# Tuning a minibinder against a hemerythrin-like protein

The target is a hemerythrin-like domain-containing protein from Myxococcia.

Target sequence: MAHSLQRIRVEDDEREEQMSDEPLMPSEVRRKVLSQHREIEQMLSELEAGVAHLGDGSVDAGQVKRAAYALRGILELHMNFEETHMVPAINDADGFGPERVRHLHSEHADQRRELDRLVDQIREASSADDLKGSVTKLAAMLRKDIEEEERDYVNEKLLRDHIMPSDTFGG

Starting binder: LSSKFLKIYDVQDKLRKIFPDLPKDLEIVGVAAWGDDDDDDDDDDDDDDDEYYLVAFAEDDDEPYIIRITKKEYKKVLKVLQ

Nothing here has been measured: every structure and every effect on binding is a computed prediction.

## K4N, P23Y, D36S and Y65S

The binder's K4 and D36 form salt bridges with target E39 and R31, its Y65 rests against target R7, and its P23 has no lasting contact. Do these four mutations favour or disfavour complex formation?

They are predicted to disfavour it, so the starting design stays. Both salt bridges and the packing on R7 disappear, while binder Y23 finds no partner. Those losses probably matter, though no single mutation can be blamed.

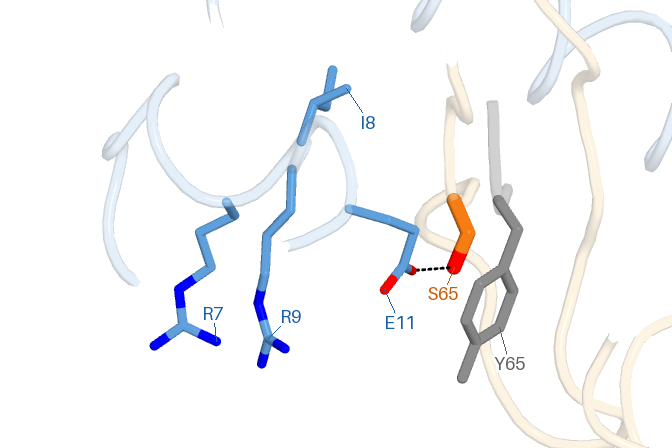
Y65S, with the old side chain in gray, the new one in orange, and target R7, I8, R9 and E11 in blue. Here and below, any dashes link polar atoms that lie close in one sampled model; the text goes by what most predictions agree on, which may be fewer bonds.

## P23Y and I66W

Binder I66 lies against target G73 and L77, whereas binder P23 makes no steady contact. Is this pair affinity-enhancing, affinity-reducing or affinity-neutral?

Affinity-reducing, the model predicts, and the pair is dropped. W66 meets target I74 instead, the binder shifts, and its Y53 leaves L77. Tryptophan may be too bulky here, although it is not tested alone.

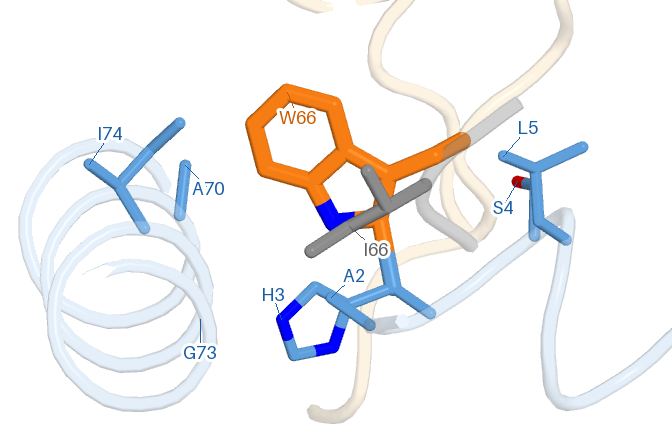
I66W, with target residues including A70, G73 and I74.

## D60G

D60, in a binder loop, only grazes target R66. Is the glycine variant a weaker or stronger partner for the target?

Neither, by prediction, and D60 stays. Glycine has no steady contact, and the aspartate probably had little to lose.

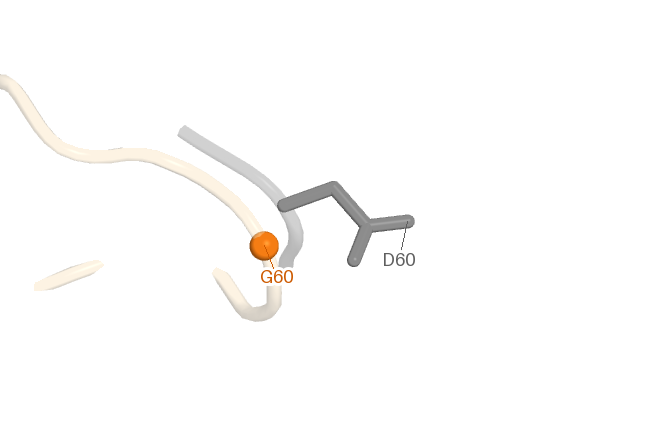
D60G, with no target residue near enough to be drawn.

## G35P

The binder's loop residue G35 makes a backbone hydrogen bond to target S35. Is complex formation favoured or disfavoured by proline?

Neither: predicted formation is about the same, and glycine stays. The bond disappears, as does the packing of binder W34 on target L77 and H78. The contacts do not explain why this costs so little.

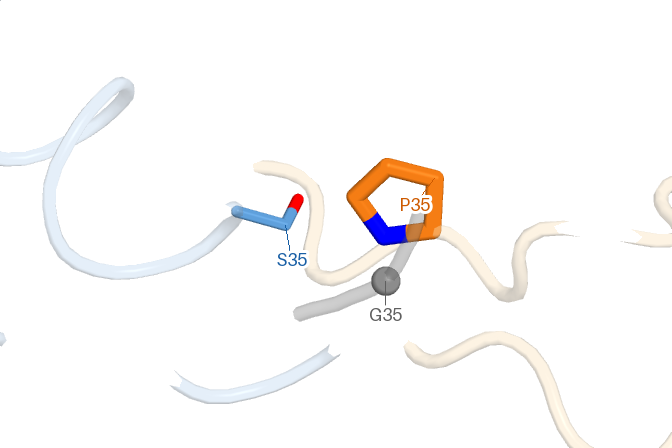
G35P beside target S35.

## F5M and V31T

In the binder's first helix, F5 touches target M43 and A70 and makes a backbone hydrogen bond to E46. Binder V31, in the first strand, just brushes target E39. Would you call this pair affinity-enhancing, affinity-reducing or affinity-neutral?

It is computed to be affinity-enhancing, and the candidate becomes the best design so far. M5 settles among target L47, G50, Q63 and V64, and binder L6 gains target S58 and V59. Since T31 still hardly reaches E39, flexible methionine seems the likelier contributor, but this candidate cannot separate them.

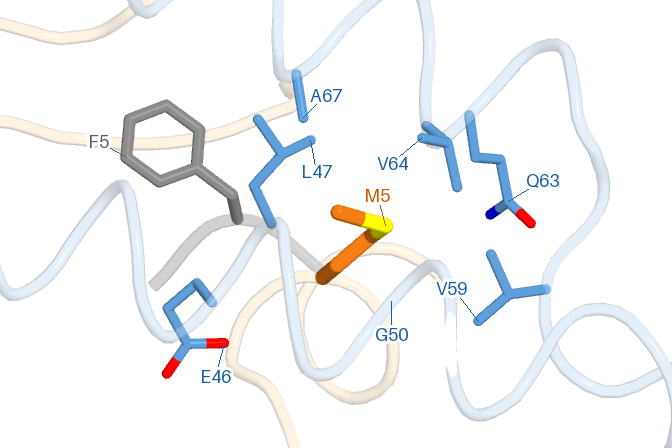
F5M, with target residues including L47, G50, Q63 and V64.

## I69V

The binder's loop residue I69 has no persistent contact with the target. Does valine make a weaker or stronger partner?

Apparently neither, in the model, so I69 remains. Valine makes no steady contact either, suggesting that the missing carbon matters little to the interface.

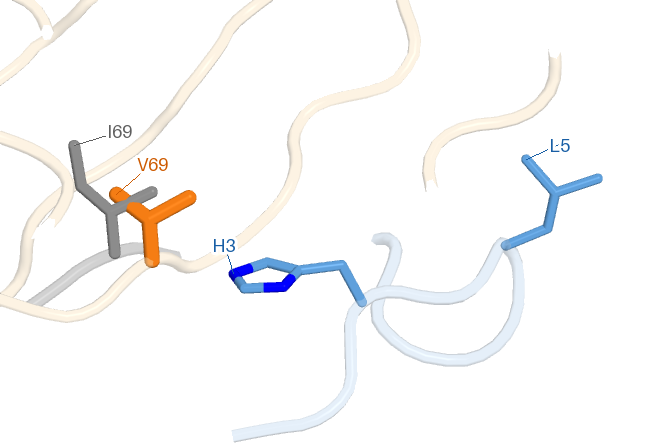
I69V near target H3 and L5.

## M5Y

Binder M5 sits against target L47, G50, Q63 and V64. Does tyrosine here favour or disfavour complex formation?

It strongly disfavours it in the prediction, and methionine stays. Y5 moves to target M43, E46 and A70, much where phenylalanine sat. The binder shifts, and its L6 loses target S58 and V59. An aromatic ring seems unable to use the site that suits a slender, flexible chain.

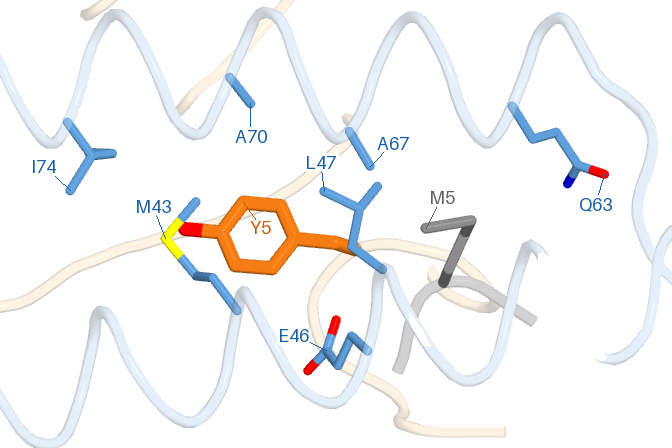
M5Y, with target residues including M43, E46 and A70.

## E51K, Y53K, F57T and R68W

On the binder's second strand, Y53 touches target L77, and F57 covers target R66, Y69 and A70. Binder E51 and R68 have no steady partners. Does this set enhance affinity, reduce it or leave it alone?

Predicted affinity falls sharply, and the set is discarded. The binder changes position, with W68 hydrogen-bonding to target S4 and Q6 and joining K53 against L77. T57 keeps only Y69. Losing two aromatic faces plausibly outweighs the new bonds, though the individual effects are unknown.

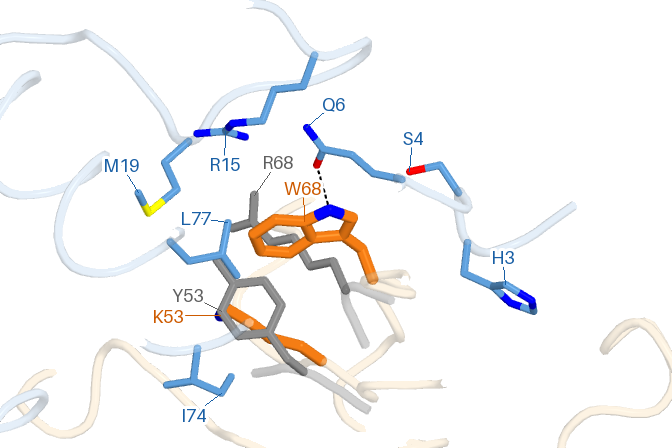
R68W and Y53K, with target residues including S4, Q6, I74 and L77.

## I67Y

I67, on the binder's third strand, leans on target L5. Is the tyrosine variant a weaker or stronger partner?

Stronger, the model suggests, and I67Y joins the best design so far. Y67 keeps L5 and adds target R7, while binder V29 and Y53 pick up target R66 and I74. The longer, flat side chain probably spans more of the target's N-terminal loop, offering a face for arginine to lie against.

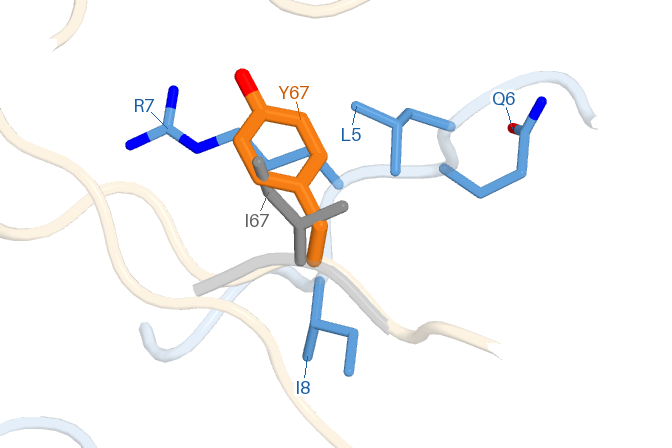
I67Y alongside target L5, Q6, R7 and I8.

## D21E

The binder's loop residue D21 only skims target H3, S4 and L5. Is complex formation favoured or disfavoured by the longer acid?

Neither; computed formation is essentially unaffected, and D21 stays. E21 rests on S4 and hydrogen-bonds to its backbone. A bond so near the chain's end may do little more than replace one with water.

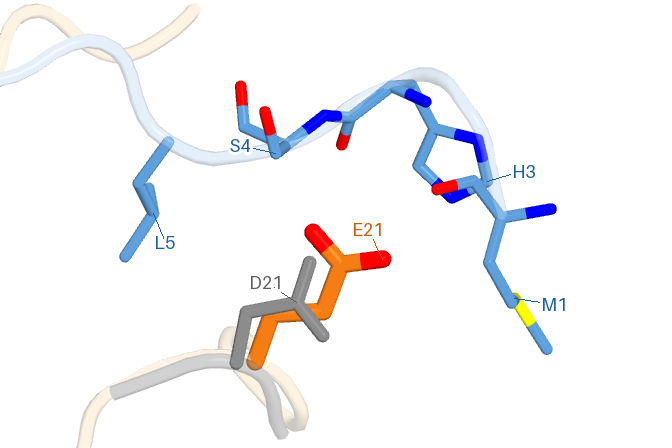
D21E near target M1, H3, S4 and L5.

## A32V

A32, on the binder's first strand, contacts target E39 and I74. Is valine affinity-enhancing, affinity-reducing or affinity-neutral?

Affinity-neutral by prediction, so alanine remains. V32 adds target M43, but binder A33 loses its backbone hydrogen bond to E39, and binder Y53 leaves I74. The gains and losses may cancel.

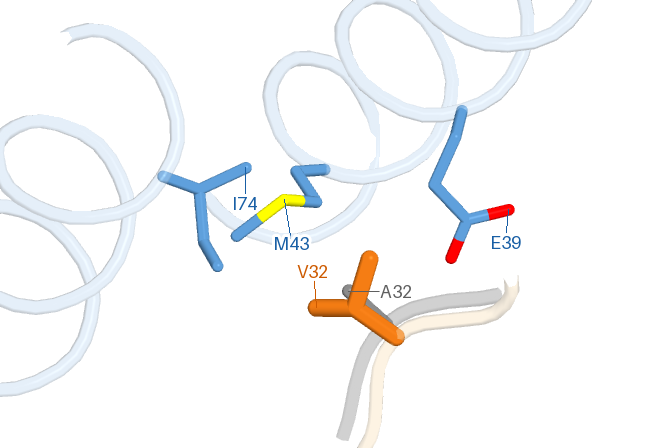
A32V with target E39, M43 and I74.

## R68K

In the best design so far, binder R68 pairs backbone to backbone with target Q6 and touches target I8. Does lysine make a weaker or stronger partner?

Neither, it appears from the model, and the candidate is set aside. K68 retains both interactions, as one might expect when the hydrogen bond uses the main chain and both side chains are long and positive.

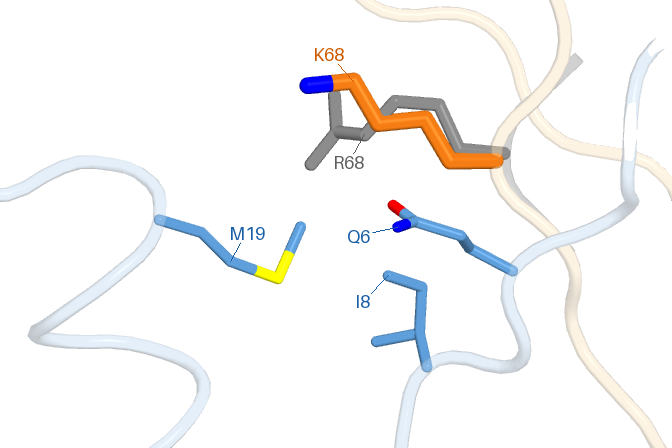
R68K with target Q6, I8 and M19.

## L22V and F57W

Binder L22 touches target L5, and binder F57 lies across target R66, Y69 and A70. Do these mutations favour or disfavour complex formation?

They are predicted to disfavour it, and neither is kept. V22 still reaches L5, while W57 trades A70 for target K65. The binder's first helix also loses target G50, S58 and V59. The larger ring may unsettle the fit, but L22V could share the blame.

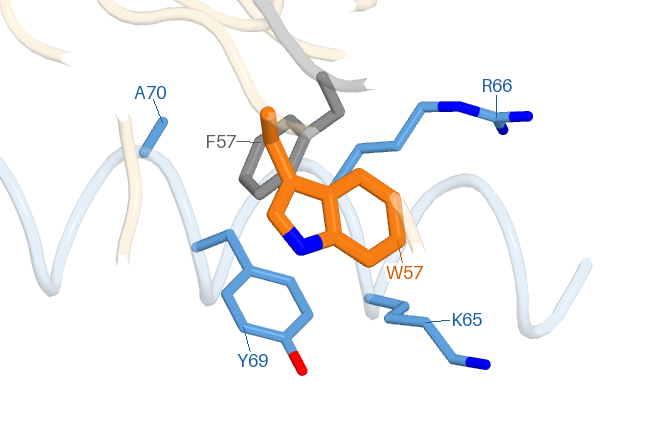
F57W with target K65, R66, Y69 and A70.

## V55W

V55, on the binder's second strand, sits against target A70. Would you class tryptophan as affinity-enhancing, affinity-reducing or affinity-neutral?

Affinity-reducing in the model, so valine stays. W55 adds target M43 and I74, but binder A32 loses I74 and binder A33 loses its hydrogen bond to target E39. The big ring probably crowds out the neighbouring strand.

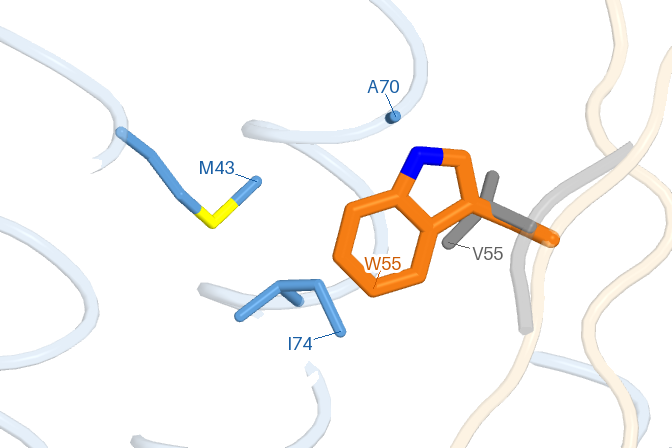
V55W with target M43, A70 and I74.

## M5Y, E27R, D60A and Y65G

Binder M5 and Y65 touch target G50 and R7, respectively. Binder E27 forms a salt bridge with target R66, which binder D60 only brushes. Is this candidate a weaker or stronger partner?

Much weaker, by prediction, and it is dropped. Y5 again moves to target M43 and E46, R27 and A60 have no steady contacts, and G65 scarcely reaches R7. M5Y was already very costly alone, and reversing the charge near R66 and removing the Y65 ring may add to the harm.

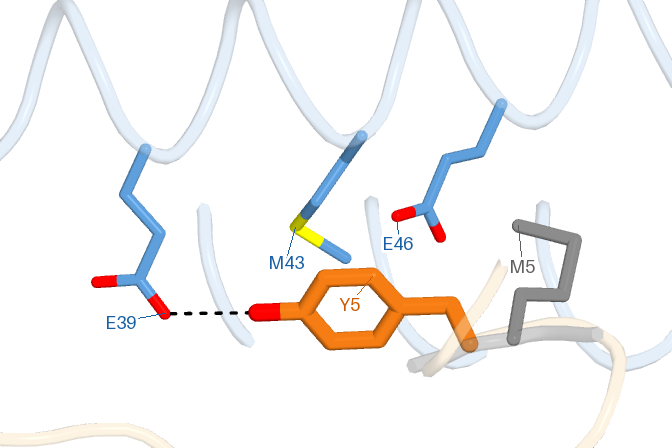
M5Y with target E39, M43 and E46, the old binder overlaid on the new pose.

## V29Y, W34F, V55L and R68K

Binder V29 touches target R66, and binder V55 touches target A70. The binder's W34 spans target Q36, E39, I74, L77 and H78, while its R68 meets target Q6 and I8. Is complex formation favoured or disfavoured by this set?

Favoured, the model predicts, and all four are carried forward. Y29 extends to target A67 and A70, L55 adds I74, F34 keeps everything except E39, and K68 preserves its contacts. Fuller coverage of the target helix is a plausible cause. R68K was neutral alone, and the other three cannot be separated.

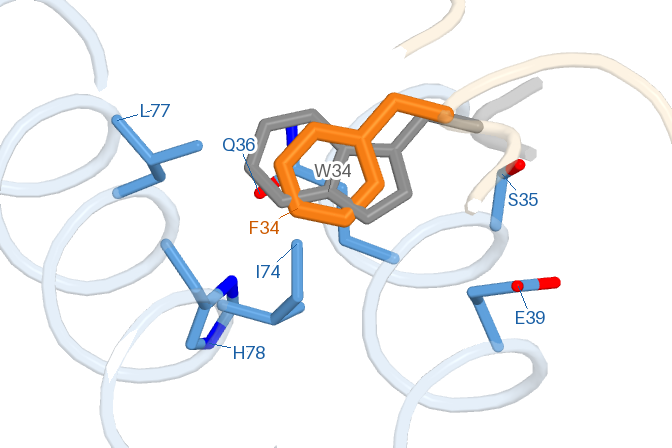
W34F, with target residues including Q36, I74, L77 and H78.

## S3F and L6K

In the binder's first helix, S3 has no lasting contact and L6 rests on target S58. Is this pair affinity-enhancing, affinity-reducing or affinity-neutral?

It is predicted to be affinity-neutral and is not kept. F3 lies against target A49, G50, H53 and V59, while K6 only grazes S58 and Q63. The new packing may simply offset the loss of leucine.

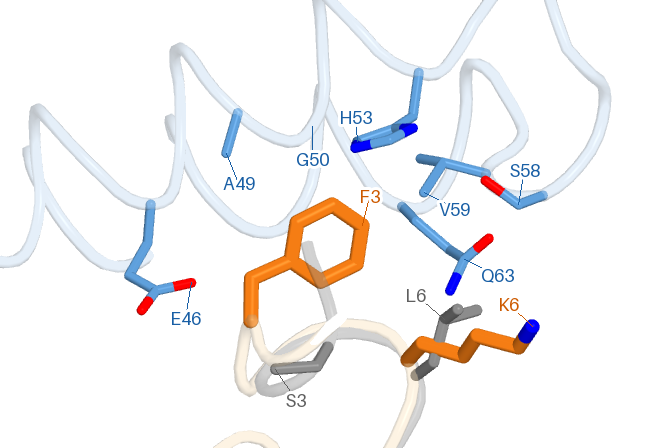
S3F and L6K with target residues including H53, S58 and V59, the old binder overlaid on the new pose.

## What this target wants from a binder

The best design overall carries F5M, V29Y, V31T, W34F, V55L, I67Y and R68K. It is predicted to be a far better partner than the starting design, with a confidently modelled interface.

Final binder: LSSKMLKIYDVQDKLRKIFPDLPKDLEIYGTAAFGDDDDDDDDDDDDDDDEYYLLAFAEDDDEPYIYKITKKEYKKVLKVLQ

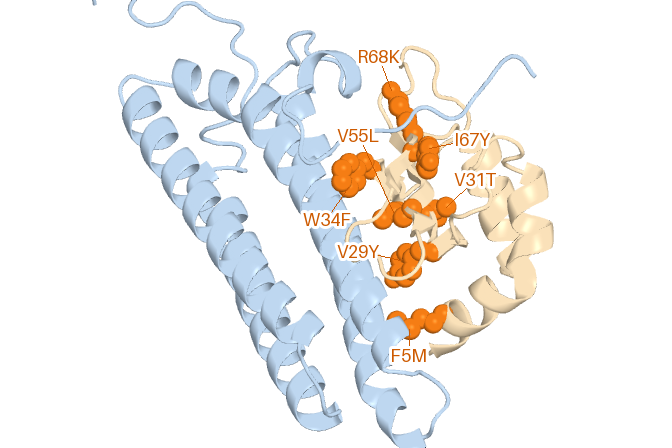
The final complex, with the target in pale blue, the binder in pale orange and the mutated side chains as orange spheres.

The predictions favour a largely hydrophobic sheet against the target helix that includes R66 through H78. The binder supplies single aromatic rings at 29, 34, 53 and 57, a small residue at 32, and medium aliphatic chains at 55 and 66. Around them, binder K4, E27 and D62 form salt bridges with target E46, R66 and R123.

They also favour flexible methionine at binder position 5, and a third strand that pairs with the backbone of target Q6 and I8 while its tyrosines at 65 and 67 cover target L5 and R7.

They argue against tyrosine at binder position 5 and tryptophan at 55. With less certainty, because other mutations came along, they disfavour tryptophan at 57 or 66, removing the rings at 53, 57 or 65, and giving up salt bridges. Extra contacts alone often bring no predicted gain, especially when neighbouring residues lose theirs.